The target was the chemotaxis protein CheW from an Alphaproteobacteria bacterium. The site lay mainly on its β-strands, together with a short helical stretch and adjoining loops, and it mixed nonpolar and charged side chains. The binder was a 122-residue nanobody, numbered here sequentially along the chain. All structures were models, and every effect on binding is a prediction drawn from them, with nothing measured.

Target sequence: MSNAVQLLKKGNDATVKQSPPQSFVTMRVGGQLFGASVMVVQDVVRGQQIARIPLAPSVIEGALNLRGRIVTVINMRRRLGISERSDTGARPMHVVIDYNDELYSLLVDSVGDVLSLSSHEIDKVPVNIQASWRELAAGVTKLESELLVLFDITALLNFQ

Starting nanobody: QVQLVETGGGLVQAGGSLRLSCAASGNDDEFHIMGWYRQAPGKQRELVAAIFTGGDTIYADSVQGRFTISRDNAKNAVYLQMNSLTPEDTAVYFCNARYLRNRGDSGSSSYWGQGTQVTVSS

Predicted starting complex, target first:
Amino acid sequence: MSNAVQLLKKGNDATVKQSPPQSFVTMRVGGQLFGASVMVVQDVVRGQQIARIPLAPSVIEGALNLRGRIVTVINMRRRLGISERSDTGARPMHVVIDYNDELYSLLVDSVGDVLSLSSHEIDKVPVNIQASWRELAAGVTKLESELLVLFDITALLNFQ
Amino acid sequence: QVQLVETGGGLVQAGGSLRLSCAASGNDDEFHIMGWYRQAPGKQRELVAAIFTGGDTIYADSVQGRFTISRDNAKNAVYLQMNSLTPEDTAVYFCNARYLRNRGDSGSSSYWGQGTQVTVSS
Repeated sequence: MSNAVQLLKKGNDATVKQSPPQSFVTMRVGGQLFGASVMVVQDVVRGQQIARIPLAPSVIEGALNLRGRIVTVINMRRRLGISERSDTGARPMHVVIDYNDELYSLLVDSVGDVLSLSSHEIDKVPVNIQASWRELAAGVTKLESELLVLFDITALLNFQ
Repeated sequence: QVQLVETGGGLVQAGGSLRLSCAASGNDDEFHIMGWYRQAPGKQRELVAAIFTGGDTIYADSVQGRFTISRDNAKNAVYLQMNSLTPEDTAVYFCNARYLRNRGDSGSSSYWGQGTQVTVSS
């Protein structure tokens, strides 16, 4: 499955559609449910020590060491424009993804179950979604009681 | 040279249990991610469960609470304990193992077994 879903360049993707991703790791940020393809997820960990990076953009929480690899940690509340949590003692979760041979951690409130979705279950991003999320979403799915927002990983990691 | 071999499939009545095993050989390092996928007739392959090197796990919503994934690094193996089985669990179950990708590595980092059939009768 991994070879069939290798990411195509955007130009190539416009003319040849891949089969839809099969499974999505779900995660929560500020009560909102988001998802990322299981195929790009390299790790799910909790309770990591994060080293500060001086002068980094505000969305960067810092860096962590994953088996000798440096992983840039993105504060997903700040990335999505969601208010900071009160200090609750609960440890947030890291969803570690691989993009262009670099590792990034999506620092999220929690990780949920994996959902299997087919392409007909994924809708276009609605125009009335929060503007800051519209550019970061690849699609949405209406679940029983809430909306699942699927990340566009390329857009998510484009912060300058 | 990497090979993943699944065992433990078979026919079981609804409400029953099975334990799947997957033994890996030929790998140079420990896999960072090991897991189980399944494919029922006429459906796409879906993740059932995965376990990461640090011991954290993720599960499909359809199996949460009924299935438990575990690994034994000394035996280079991953297991899936399947309880409270229903006919909807009938599928071919595939073992999957992945390395953490290295910068600039063009070789394969993800491997699959041939699958083992699980059939749950009513």

Substitutions were made in the nanobody, and each variant was compared with the baseline, the best design up to that point.

The first variant combined F52T and D56E in CDR2 with R98W in CDR3 and was predicted to bind far more weakly. Originally, F52 covered target V41 through V44, D56 formed a salt bridge with target R46, and R98 hydrogen-bonded to the backbone of target M39 and V41. The variant adopted a different pose, with T52 and E56 beside target R52 and W98 against target I70. No single substitution could be blamed.

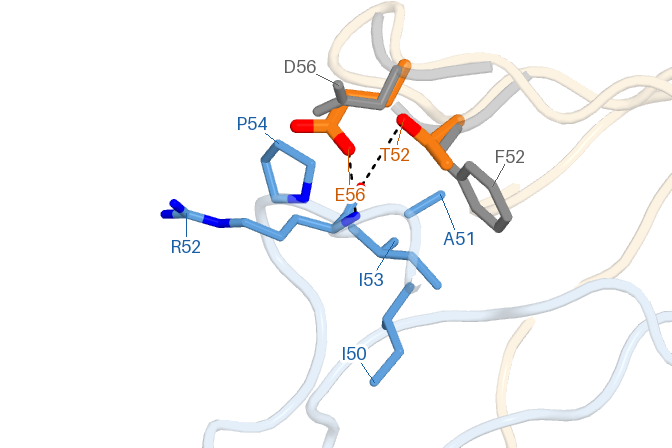
F52T and D56E near target A51, R52 and I53, with the old binder laid onto the new pose (old side chains gray, new ones orange, target residues blue). Each close-up shows one of several predicted models, with close polar atoms joined by dashes; the description keeps to bonds found in a majority of the models.

D56I alone was expected to enhance affinity and became the baseline. Isoleucine gave up the salt bridge to target R46, kept the contact with target V44 and also reached target M93. Covering these two nonpolar side chains was probably worth more than the short aspartate's ion pair.

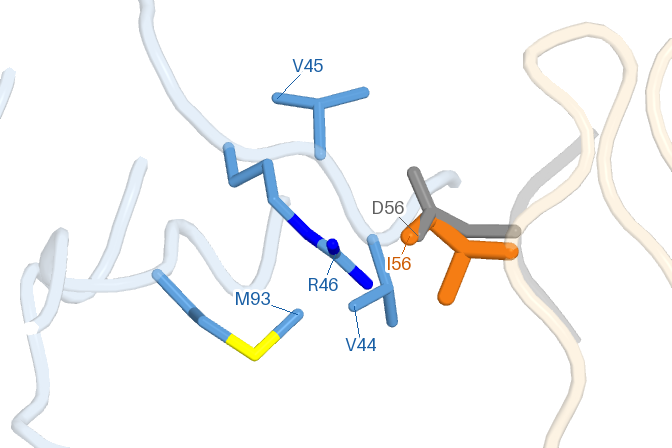
D56I with target V44, R46 and M93.

The CDR3 pair R103V and G104H was expected to reduce affinity. R103 had formed a salt bridge with target E102, whereas valine only grazed target R69. G104 had brushed target D101, and histidine found no stable partner. Losing the ion pair may have mattered, although another appeared between binder E30 and target R67.

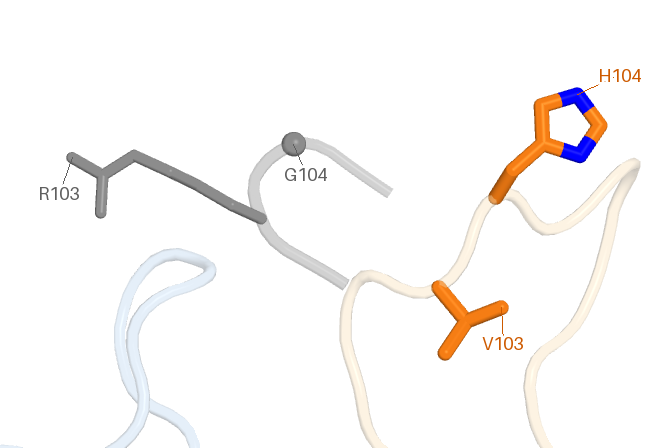
R103V and G104H, with the old binder laid onto the new pose and no target residue near enough to draw.

With F52M, T53S and R101D, the nanobody was expected to be a much weaker binder. F52 had rested on target V41, D43 and V44, T53 on target R67, and R101 had paired with target D98 and D101. The variant could not be placed reliably. An aspartate facing two acids would plausibly be repelled, but that effect was not isolated.

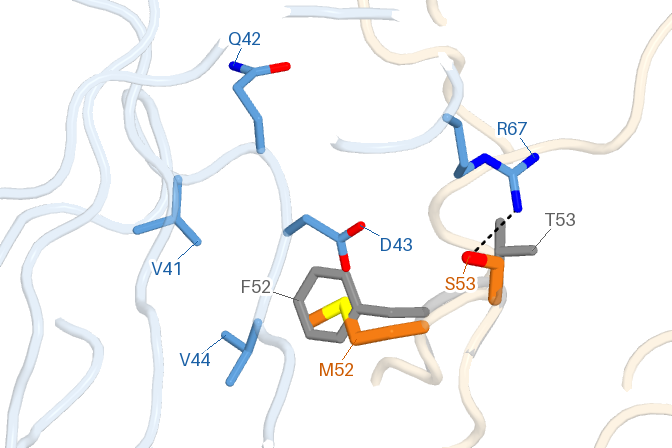
F52M and T53S with target V41 through V44 and R67.

I56W was predicted to be very harmful. Isoleucine had fitted against target V44 and M93, while the tryptophan variant yielded no dependable model of the complex. The indole ring was probably too bulky for this patch.

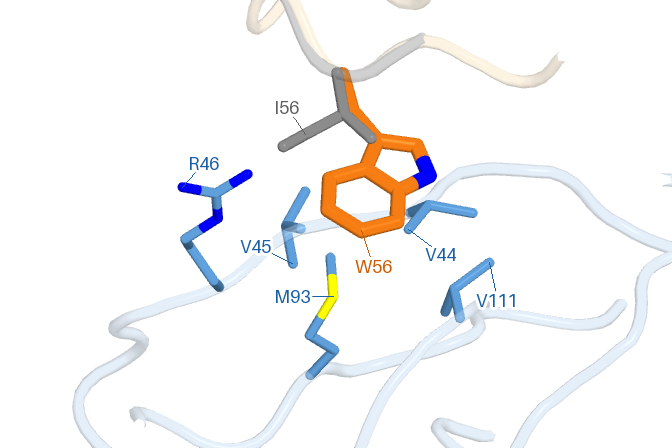
I56W near target V44, R46 and M93, with the variant laid onto the earlier design's pose.

A variant carrying E30I and H32S in CDR1 was predicted to bind more tightly, and both substitutions were retained. E30 had lacked a steady contact, and I30 only skimmed target R67. H32 had leaned on and hydrogen-bonded to target D43 and R67, whereas serine bonded to the backbone of target Q42. The smaller side chain may have let the loop sit more comfortably.

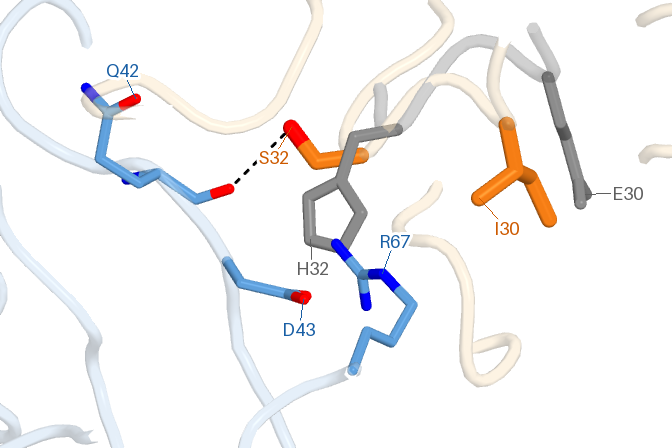
H32S and E30I with target Q42, D43 and R67.

The reversion S32H was expected to reduce affinity. Histidine exchanged the bond to the target Q42 backbone for one to target D43. Elsewhere, binder F52 lost contact with target V41, and binder L100 with target L103. This single change supported a benefit from serine itself, perhaps because it left neighboring nonpolar contacts undisturbed.

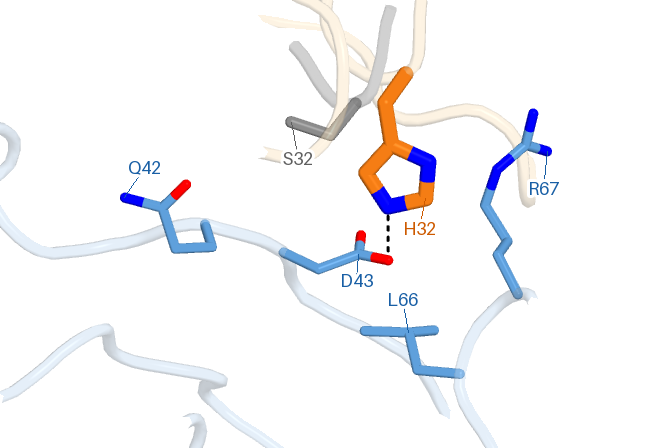
S32H with target Q42, D43, L66 and R67.

Together, I58V, L100Y and R103K were predicted to weaken binding greatly. V58 still met target V114, as isoleucine had, and K103 paired with target E102 where arginine had only grazed target R69. L100 had nestled against target Q42, L66 and L103, but tyrosine left both leucines for target D43 and R67, hydrogen-bonding to the former. The lost hydrophobic contact was a likely, though unisolated, cause.

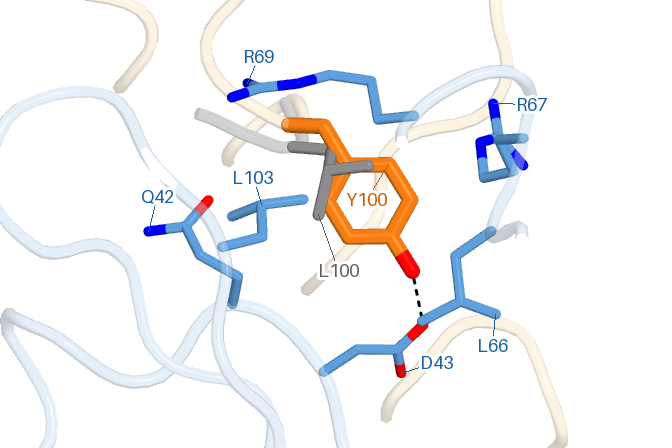
L100Y with target Q42, D43, L66, R67 and L103.

Pairing I30Q with I56W gave what was expected to be a far weaker binder. In the baseline, I30 lay at the edge of target R67, while I56 spanned target V44, V45, R46 and M93. No reliable pose emerged, as with I56W alone, so the tryptophan was probably sufficient to explain the result.

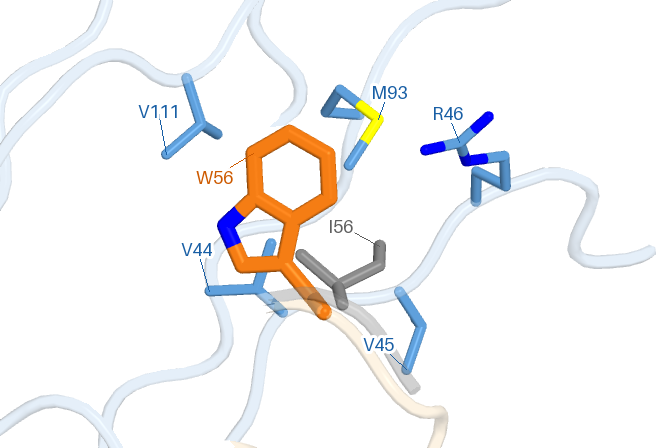
I56W with target V44, V45, R46 and M93.

N102G in CDR3 was predicted to be harmless but no improvement, and the baseline stood. Asparagine had lain against target D101, and glycine made only a glancing contact with target R69. The asparagine side chain evidently contributed little.

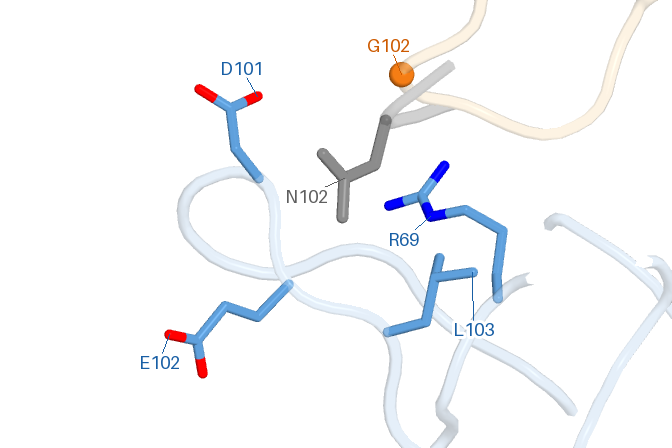
N102G with target R69, D101 and E102.

The combination of S32L, Y59W and Y99H was expected to reduce affinity sharply. S32 had bonded to the target Q42 backbone, Y59 had shared a main-chain hydrogen bond with target V114, and Y99 had brushed target Q42. The model gave no trustworthy placement, so the new contacts could not be assessed.

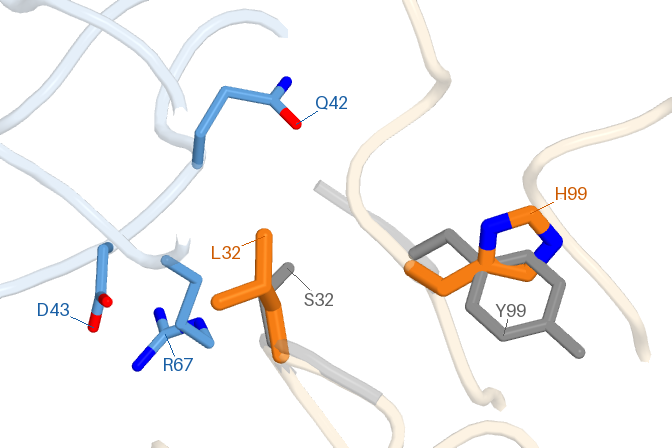
S32L and Y99H with target Q42, D43 and R67.

Introducing S32H, I56E and Y99D was predicted to make the nanobody bind more weakly. H32 kept the bond to the target Q42 backbone and also engaged target D43 and R67. E56 still reached target V44 and M93 and formed a salt bridge with target R46, while D99 lost the faint contact with target Q42. Binder L100 parted from target L66. Histidine had already been unfavorable alone and may have accounted for the decline.

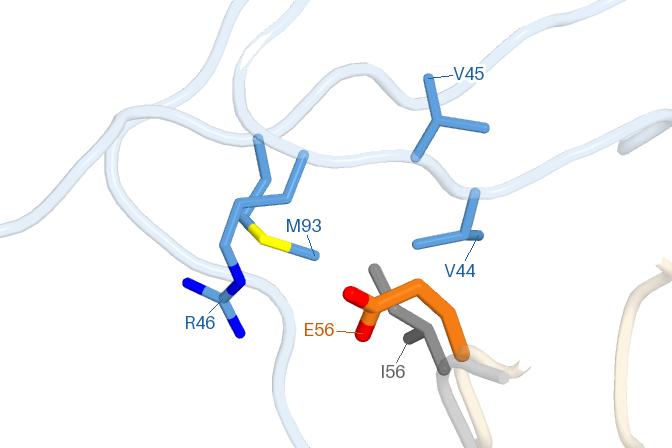
I56E with target V44, R46 and M93.

I33F, T53V and N102G were jointly predicted to be helpful, and all three entered the baseline. F33 left target Q42 and lightly met target V38, and V53 only skirted target D43 and R67, where threonine had rested on R67. G102 traded the contact with target D101 for a backbone hydrogen bond to target R69. Binder L47 gained target V38 and binder F52 gained target Q42, while I56 lost target R46. Since N102G alone had been neutral, the gain presumably required at least one of the other substitutions.

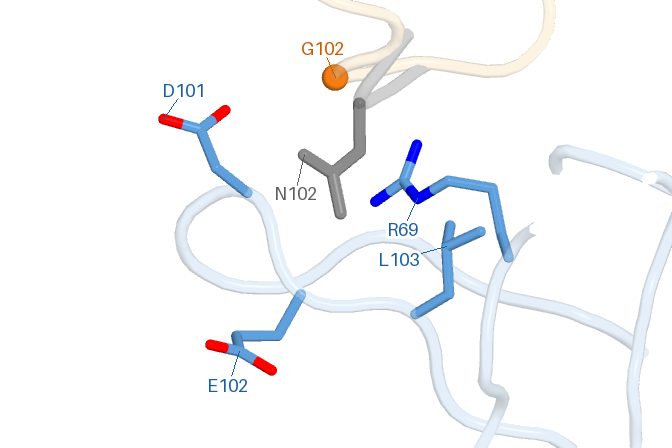
N102G with target R69, D101 and E102.

The S32L and Y59N variant was predicted to bind much more weakly. N59 preserved the main-chain bond to target V114. Leucine, however, lost the bond that serine had made to target Q42 and only loosely touched that region, and binder L100 again parted from target L66. This was consistent with a preference for a small residue at position 32, though a cost from removing the tyrosine ring could not be excluded.

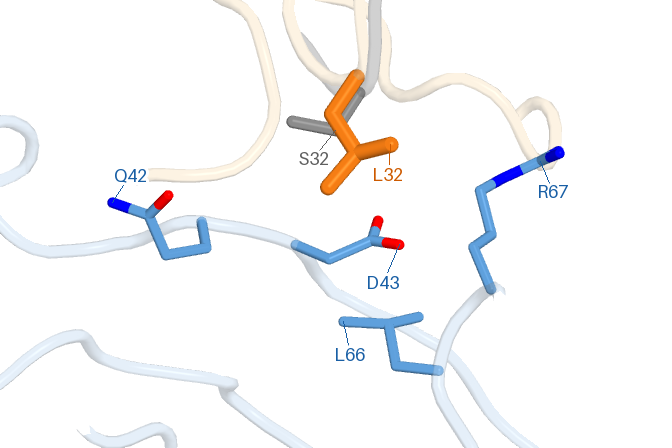
S32L with target Q42, D43, L66 and R67.

Affinity was expected to fall with I30G, V53R and Y99D. Positions 30 and 99 made at most marginal contacts before and after. Arginine, unlike the lightly touching valine, pressed against target R67 and brought two positive charges together, and binder R101 lost its backbone bond to target Q42. Repulsion was a plausible contributor.

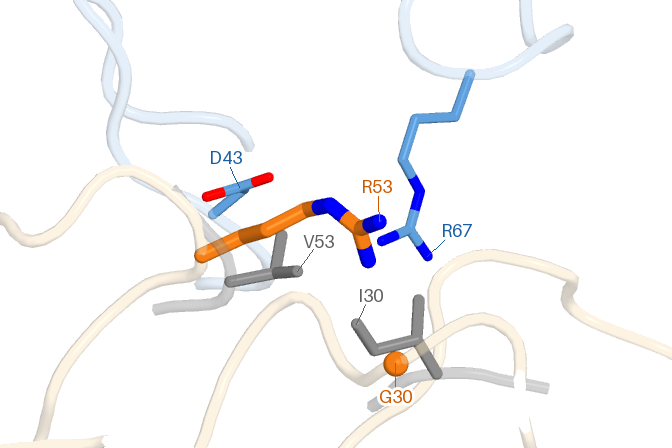
V53R and I30G with target D43 and R67.

I56E with S108A was expected to leave affinity essentially unchanged and was not adopted. Neither serine nor alanine at CDR3 position 108 engaged the target steadily. Glutamate maintained the contacts with target V44 and M93 and added the salt bridge to target R46. Reaching M93 therefore appeared to matter more at position 56 than being uncharged.

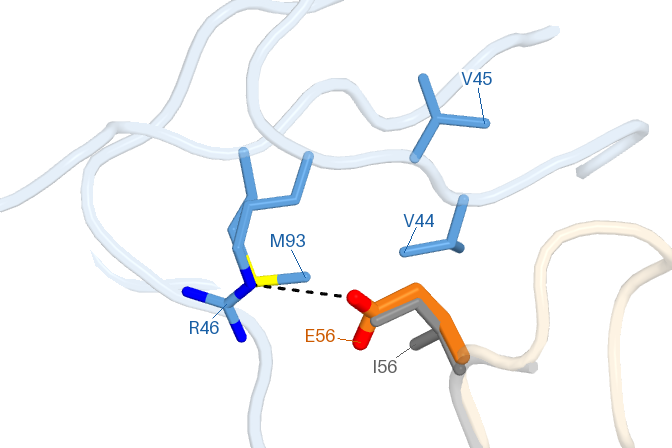
I56E with target V44, R46 and M93.

F52L and L100I, although both conservative, were together predicted to be highly harmful. F52 had covered target V41 through V44, and L100 had fitted among target Q42, L66, R69 and L103. The variant had no well-defined pose, suggesting that at least one position depended on shape as well as hydrophobicity.

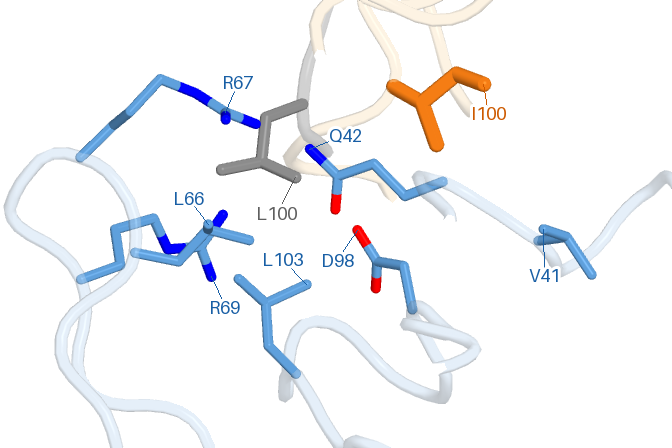
L100I with target Q42, L66, R69 and L103.

F52H with V53I was expected to give a much weaker binder. F52 had made broad contact with target V41 through V44, while V53 only bordered target D43 and R67. The complex could not be modeled with confidence. The smaller, more polar ring was the likelier cause, but it was not tested alone.

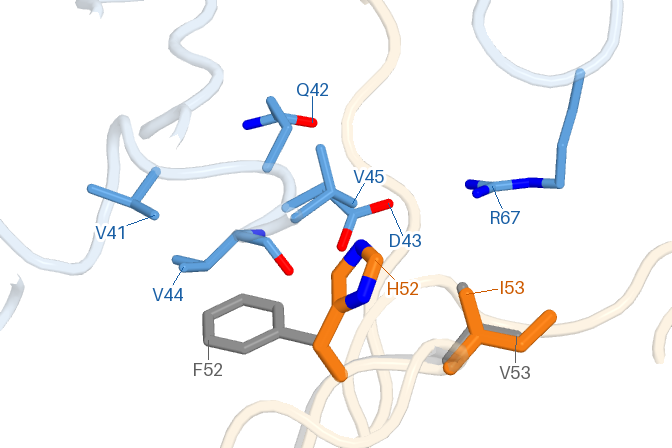
F52H and V53I near target V41 through V44 and R67, with the variant laid onto the earlier design's pose.

The best design carried E30I, H32S, I33F, T53V, D56I and N102G. It had a confidently modeled interface and was predicted to bind far more tightly than the starting nanobody.

Final nanobody: QVQLVETGGGLVQAGGSLRLSCAASGNDDIFSFMGWYRQAPGKQRELVAAIFVGGITIYADSVQGRFTISRDNAKNAVYLQMNSLTPEDTAVYFCNARYLRGRGDSGSSSYWGQGTQVTVSS

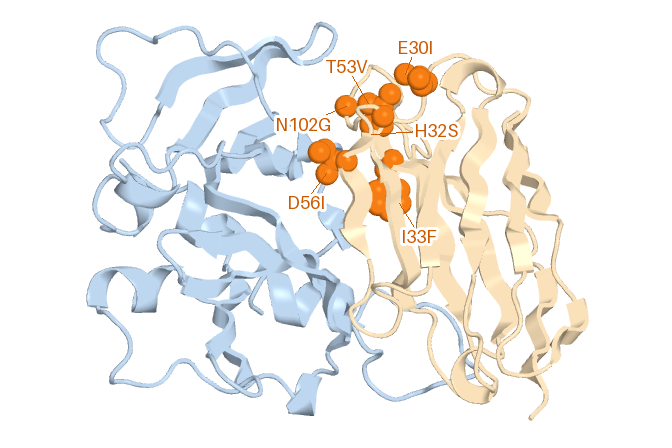
The final complex, with the target pale blue, the binder pale orange and side chains that differ from the start as orange spheres.

Overall, the predictions favored a binder with phenylalanine at position 52 over target V41 through V44 and leucine at position 100 against target L66 and L103. Every variant altering either fared much worse, although always with other substitutions present. Position 56 favored a medium-sized side chain reaching target V44 and M93, with isoleucine or glutamate suitable, and position 32 favored a small serine bonded to the target Q42 backbone. Around these, the best model held target V114 through binder L47 and I58 and the main chain of Y59 and D61, paired binder R101 with target D98 and D101, and bonded the backbone of binder R101 and G102 to target R69. The predictions argued most clearly against tryptophan at 56 and histidine at 32, and more tentatively against leucine at 32, a positive charge at 53 and a negative charge at 101.